# Nanobody design against a Verrucomicrobiota ferritin

The starting design was a nanobody that sat against a helical surface of ferritin, an iron-storage protein, here from Verrucomicrobiota. All structures and outcomes below came from computational prediction, not measurement, and real binding may differ.

Target sequence: MSVPHPEVVSLLEKQLTHEFHAAQAYTALGYWCDVQHWSGYSQFFHKQAAEERTHAARILQHLADRDVVPQIGALAAPKKDYEDLEQCAQAAYDLERNNTRGIHEAYAVALKHGDFPAQVLLHWFISEQVEEEAWSDKLVAKTKRAACAGALLYLDRHLEKELSGTGGGGE

Starting nanobody: QVQLQESGGGLVQAGGSLRLSCAASGSPVRLYIITWYRQAPGKQREWVATMFYDGSIAYASSVEGRFTLSRDNAKNTVYLQMNSLKPEDTAVYYCNLLNKEGQYWGQGTQVTVSS

A model of the two together, with the target as the first chain:
Amino acid sequence: MSVPHPEVVSLLEKQLTHEFHAAQAYTALGYWCDVQHWSGYSQFFHKQAAEERTHAARILQHLADRDVVPQIGALAAPKKDYEDLEQCAQAAYDLERNNTRGIHEAYAVALKHGDFPAQVLLHWFISEQVEEEAWSDKLVAKTKRAACAGALLYLDRHLEKELSGTGGGGE
Amino acid sequence: QVQLQESGGGLVQAGGSLRLSCAASGSPVRLYIITWYRQAPGKQREWVATMFYDGSIAYASSVEGRFTLSRDNAKNTVYLQMNSLKPEDTAVYYCNLLNKEGQYWGQGTQVTVSS
Repeated sequence: MSVPHPEVVSLLEKQLTHEFHAAQAYTALGYWCDVQHWSGYSQFFHKQAAEERTHAARILQHLADRDVVPQIGALAAPKKDYEDLEQCAQAAYDLERNNTRGIHEAYAVALKHGDFPAQVLLHWFISEQVEEEAWSDKLVAKTKRAACAGALLYLDRHLEKELSGTGGGGE
Repeated sequence: QVQLQESGGGLVQAGGSLRLSCAASGSPVRLYIITWYRQAPGKQREWVATMFYDGSIAYASSVEGRFTLSRDNAKNTVYLQMNSLKPEDTAVYYCNLLNKEGQYWGQGTQVTVSS
């Protein structure tokens, strides 16, 4: 299997760093929510952190399979202080938008160099980001609509139930 | 069945403009990643521009600032506006629609830019 063009490698490694950053950022969101006693939001963000690590693994394995030792980049510390759950939900949406921009940039570079294996990898990511943006946008909207503490508690309980497997989404 | 028909190609002098159209039938264009490619005689097919699902657009550096990709959902048609054309832009231009299920190609339209 041919080694990718250096520019393709560079953009895949850049996106790898974005995926690791997203995992770290979701971890920070999860623990802020935990300390604030929003256990549903906390579990949801921890699940997202785990999913971003699997996204990083896809890029790592693609590069390794093409005889590239991946460069693991440095990560800036994620934000740790939030004002409320709305700010947390907005941060998640902003993370997903930033990931989409990085994925589109890498895809354009793969197109530029006619790199079909990278295009297949990145097409999976493009499709995944449609779903990631959809749920994060919905979380922002629902959090904003929760006009009182009772509505937020209901939404938080709904998220927790969904992730515990009794609501259909968990283990 | 998705079918694509490119049009709008032709002969133009350097510095001129052309607008290519890609009319689709069988499925809405908004459901696809939309790409234009071009192929000059004796050369490999070259990427020109891509529109993603969210409407964001990426251009090849050789055409950025001169070409504009757009979509008209009501007419189910994709456009490539080509300005400040150069002899190097001479090629057959192909429209491509791509989604999870596969991709569809048009037959291409010839663009010839004379010096």

Residues are numbered sequentially along each chain, not by an antibody scheme. In the nanobody's CDR2, F52 lay against target H104, Y107 and I126, and Y53 against target I126 and V130. Binder S56 hydrogen-bonded to target H104, while binder D54 formed a salt bridge with target R97, close to the like-charged target E133. Framework W47 covered target A108, L111 and K112, and CDR2's T50 also met L111. From CDR1, I33 reached target I126. In CDR3, L98 rested on target H123, and K100 lay along target S127 and paired with target E131.

Each candidate was made from the incumbent, the best design up to that point, and compared with it. All mutations were in the nanobody.

1. S56Q and N99D were made together. S56 in CDR2 had hydrogen-bonded to target H104, and N99 in CDR3 had only grazed target H123. The candidate was predicted to bind far worse and was dropped. It had no reliable docked structure. The longer glutamine may have spoiled the hydrogen bond, or the new negative charge may have been unwelcome, but the effects could not be separated.

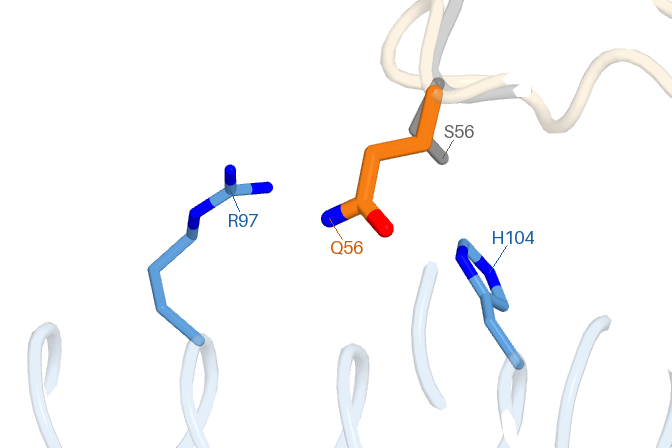
S56Q near target R97 and H104, with the old side chain gray, the new one orange and target residues blue, as in all the close-ups. In every panel, a dashed line is a polar contact in that particular model; the text counts only contacts that most of the models share.

2. I57T put a small polar side chain at a CDR2 position that had no consistent contact with ferritin. This candidate was predicted to bind better and became the incumbent. T57 made no lasting contact either, so the interface did not explain the gain. An indirect effect on the loop was one possibility.

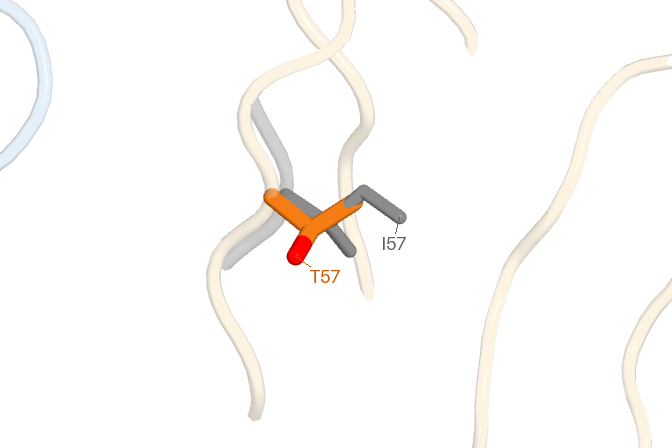
I57T, with no target residue close enough to be drawn.

3. Y53N removed the CDR2 ring that lay on target I126 and V130. It came with K100Y in CDR3, where the incumbent's lysine lay against target S127 without the earlier salt bridge. Predicted binding was far worse, and neither mutation was kept. The model could not place the nanobody with confidence. Asparagine would cover two hydrophobic residues poorly, although the bulky tyrosine at 100 may also have contributed.

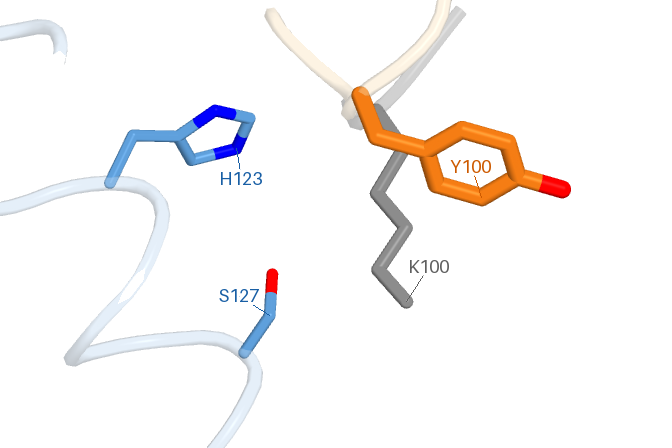
K100Y laid onto the earlier design's pose, with target H123 and S127.

4. Y53I was paired with L98P, replacing the tyrosine over target I126 and V130 and the CDR3 leucine on target H123. The pair was predicted to bind far worse than the incumbent, which stayed. No dependable complex emerged. Isoleucine lacks the ring's reach, and proline restricts the backbone and removes an amide hydrogen, so either could have been responsible.

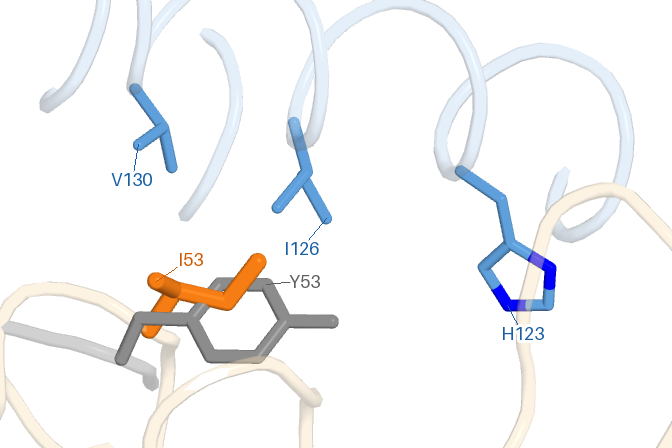
Y53I with target H123, I126 and V130.

5. N99E alone altered the CDR3 residue that brushed target H123. The result was predicted to bind far worse and was set aside. Its position on ferritin was uncertain, and the slight original contact did not account for so large a loss. Together with candidate 1, it suggested that an acid was poorly tolerated at 99.

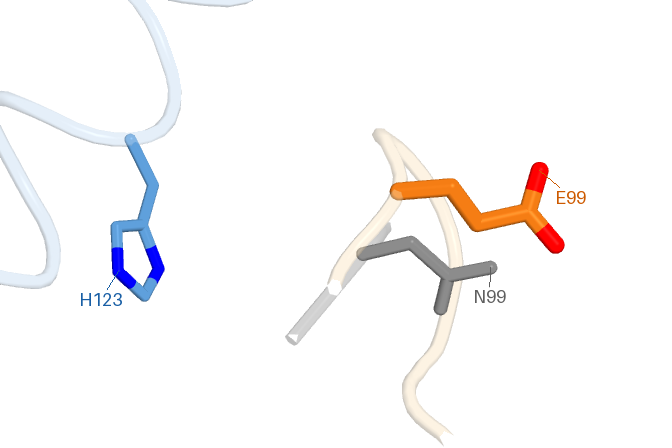
N99E beside target H123.

6. S56W exchanged the serine hydrogen-bonded to target H104 for the largest side chain. This was predicted to bind far worse, leaving the incumbent in place. No trustworthy binding arrangement was found. Both this tryptophan and the earlier glutamine were larger than serine, so the position probably needed a short polar group that could reach the histidine without crowding the helix.

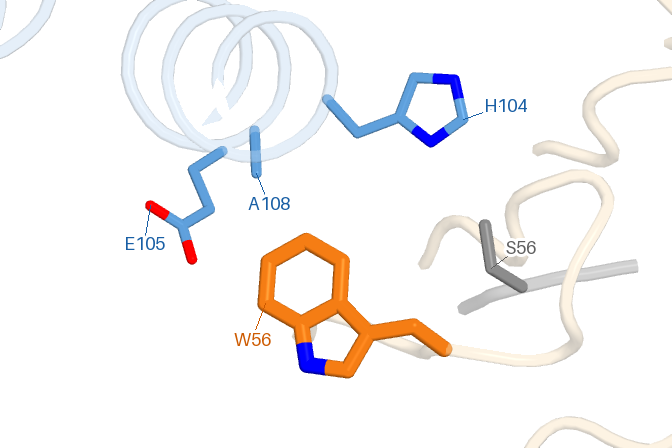
S56W with target H104, E105 and A108.

7. T50V swapped a hydroxyl for a methyl at the start of CDR2, where the incumbent's threonine only just reached target L111. The candidate was predicted to bind better, and V50 was carried forward. Valine sat properly against L111. It has nearly the shape of threonine, so it probably offered the leucine a fully nonpolar partner without needing more room.

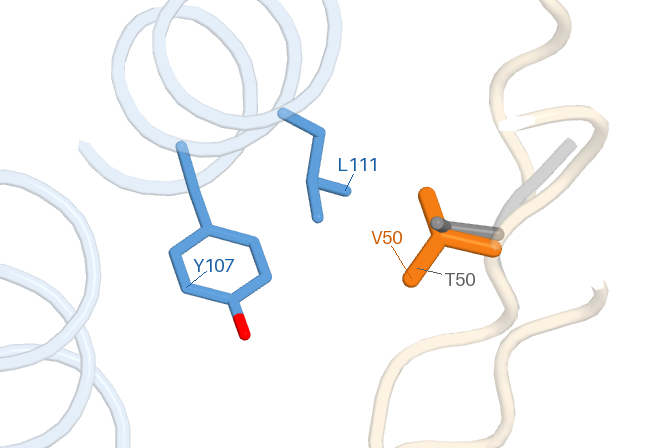
T50V with target Y107 and L111.

8. V50I added one carbon to the side chain resting on target L111. Despite the small change, the candidate was predicted to bind far worse, and valine was retained. The model gave no convincing placement. Since threonine and valine had both fitted, the likely limit was space.

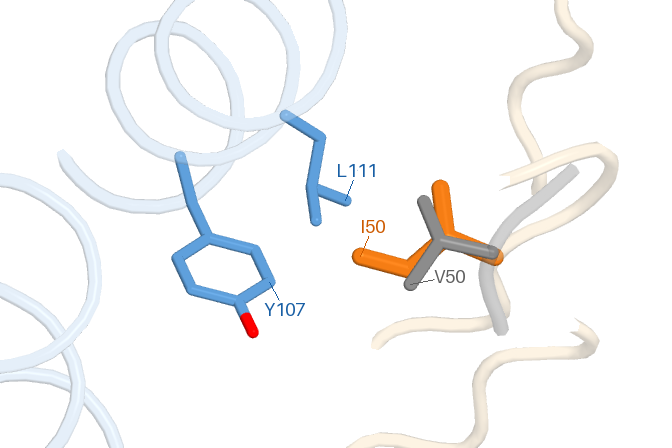
V50I with target Y107 and L111.

9. I33L in CDR1 was combined with N99G in CDR3. I33 had touched target I126, and N99 had skimmed target H123. The candidate was predicted to bind about as well as the incumbent and did not replace it. L33 reached target Y107 and H123 as well as I126, G99 stayed marginal, and binder Y53 gained a hydrogen bond to H123. The added contacts brought no net benefit, perhaps because they were weak or were offset by glycine's flexibility.

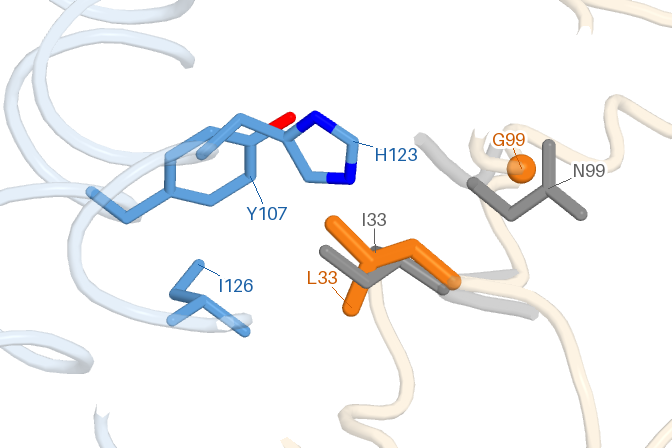
I33L and N99G with target Y107, H123 and I126.

10. D54H replaced the CDR2 aspartate that formed a salt bridge with target R97. The prediction was for far worse binding, so D54 stayed. The nanobody no longer had a well-defined place on the target. Histidine is bulkier and cannot offer arginine a negative charge, which suggested that the salt bridge helped to hold the loop.

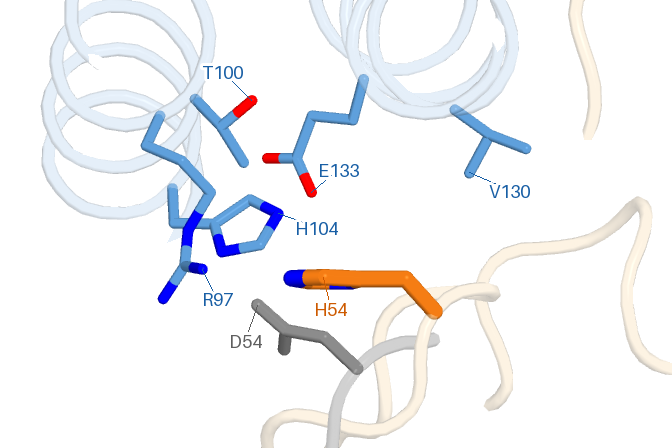
D54H with target R97, T100, H104, V130 and E133.

11. Y53L substituted an aliphatic side chain for the ring on target I126 and V130. This candidate was predicted to bind worse and was not adopted. L53 kept both contacts, and binder I33 gained one with target Y107. However, binder D54 lost its salt bridge to target R97 and lay near the like-charged target E133. Tyrosine may therefore have helped to position the neighbouring aspartate as well as covering the hydrophobic patch.

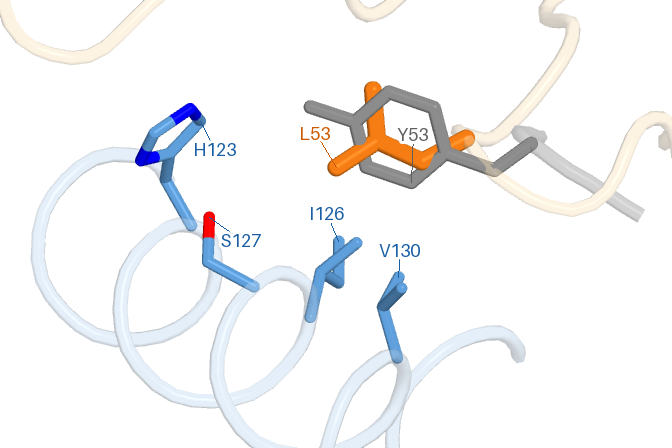
Y53L with target H123, I126, S127 and V130.

12. F52Y and D54N each altered a polar group in CDR2. F52 had lain on target H104, Y107 and I126, and D54 had paired with target R97. Together they were predicted to bind far worse, and both were discarded. Y52 kept the ring's contacts and hydrogen-bonded to the backbone of H104. Binder I33 also reached target H123, and binder Y53 hydrogen-bonded to it. N54, however, lost the salt bridge and only brushed target T100, H104 and E133. As with D54H, the missing charge was a likely cause, though a cost from Y52 could not be excluded.

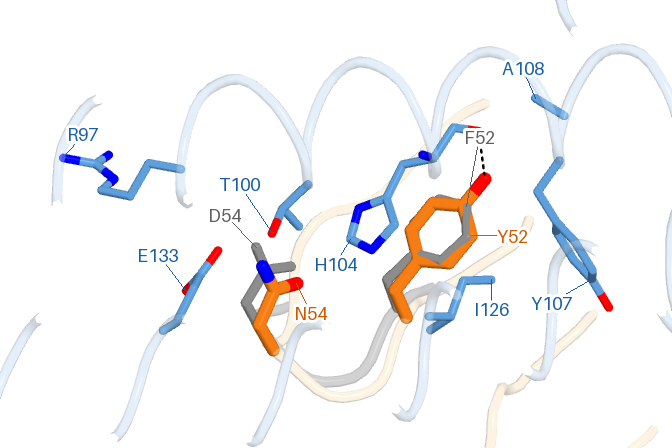
F52Y and D54N with target R97, H104, Y107, I126 and E133.

13. V50L and Y53I changed the CDR2 residue on target L111 and the one on target I126 and V130. The combination was predicted to bind far worse, and the incumbent stood. No reliable complex was obtained. Enlarging position 50 and removing the ring at 53 had each been unfavourable alone, so both may have contributed.

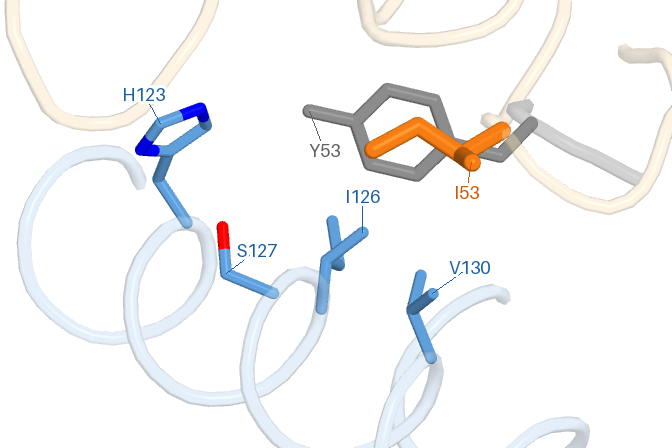
Y53I with target H123, I126, S127 and V130.

14. L98Y and K100L changed the CDR3 residues lying on target H123 and S127, respectively. This candidate was predicted to bind worse and was passed over. Y98 still met H123, and L100 touched both H123 and S127, so lost contacts did not explain the result. A more hydrophobic loop may have suited this fairly polar stretch of helix less well.

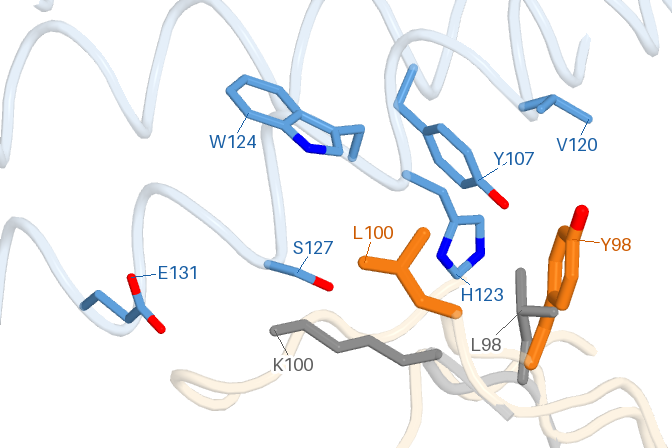
L98Y and K100L with target H123, W124, S127 and E131.

15. F52L took away the CDR2 ring that spanned target H104, Y107 and I126. Binding was predicted to be far worse, and F52 was kept. The model could not settle on a docked structure. Leucine is smaller and lacks a flat face, so it probably could not fill the space between the target's two rings and its isoleucine.

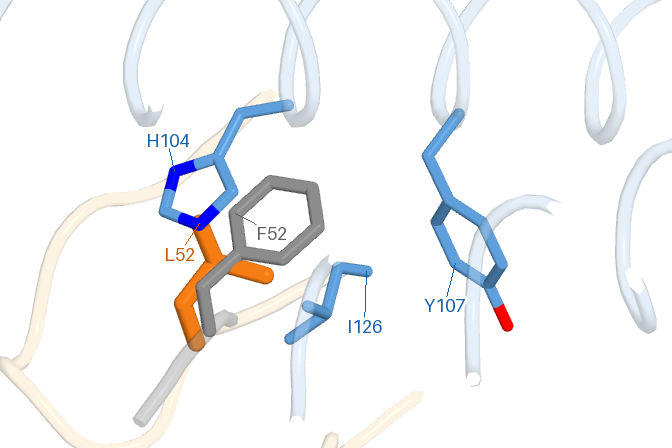
F52L laid onto the earlier design's pose, with target H104, Y107 and I126.

16. A58K lengthened a CDR2 residue that had scarcely touched target A108. The candidate was predicted to bind better and took over as incumbent. K58 lay against A108, probably using the nonpolar part of its long side chain. Its positive charge may also have suited nearby target E105, although no salt bridge was seen.

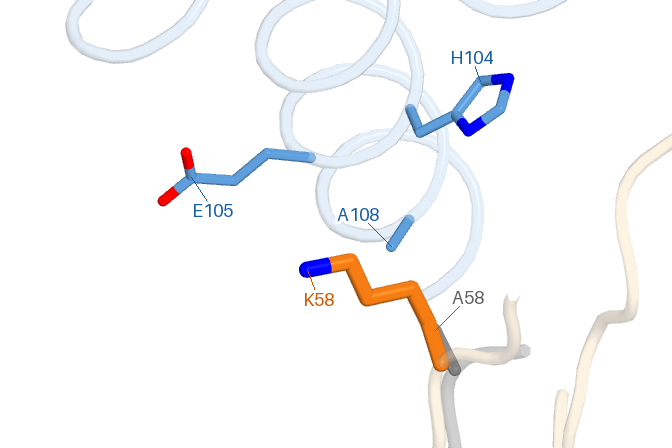
A58K with target H104, E105 and A108.

17. I33M and N99S revisited the CDR1 residue on target I126 and the CDR3 residue at the edge of target H123. This pair was predicted to bind better, and both mutations were kept. M33 touched target Y107 as well as I126, while S99 remained peripheral. Binder Y53 gained a hydrogen bond to H123 and binder K58 reached target H104, though binder D54 sat near the like-charged target E133. Flexible methionine may have fitted better than isoleucine or leucine, but neither mutation was tested alone.

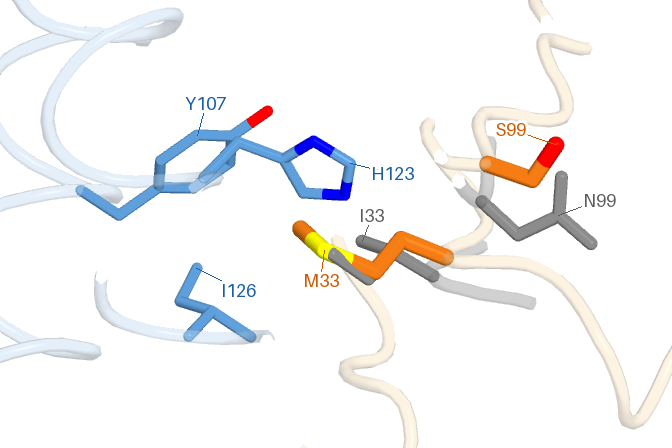
I33M and N99S with target Y107, H123 and I126.

Candidate 17 was the best design overall, carrying I33M, T50V, I57T, A58K and N99S. It was predicted to bind far better than the starting nanobody, with a confidently modelled interface.

Final nanobody: QVQLQESGGGLVQAGGSLRLSCAASGSPVRLYMITWYRQAPGKQREWVAVMFYDGSTKYASSVEGRFTLSRDNAKNTVYLQMNSLKPEDTAVYYCNLLSKEGQYWGQGTQVTVSS

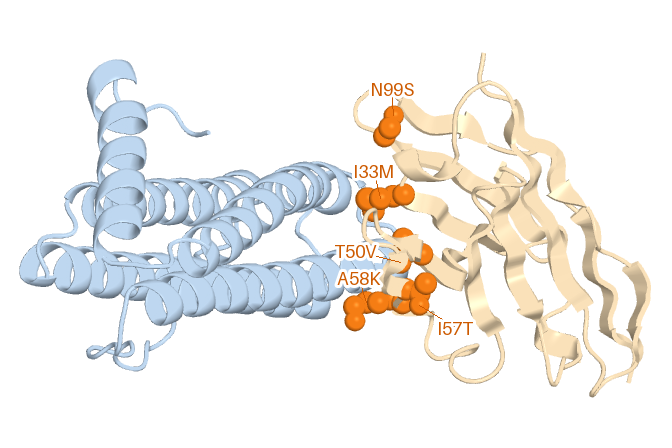
The final complex, with ferritin pale blue, the nanobody pale orange and the side chains that differ from the start as orange spheres.

For this target, the predictions favored an interface carried mainly by CDR2. They favored aromatic side chains at binder 52 and 53: phenylalanine against target H104, Y107 and I126, and tyrosine over target I126 and V130 with a hydrogen bond to H123. Beside these, they favored aspartate at binder 54 for target R97 and a small serine at 56 for target H104. Target L111 was best met by valine at binder 50, alongside W47, which was never varied. Lysine at binder 58 extended the interface over target H104, E105 and A108, and threonine at 57 helped without a steady contact. Methionine at binder 33 and serine at 99 were favored as a pair, with L98 and K100 left on target H123 and S127.

The predictions argued against removing either CDR2 ring, losing the charge at binder 54, exceeding valine's size at 50, enlarging 56 or placing an acid at 99. Extra contacts or hydrogen bonds alone did not ensure better predicted binding.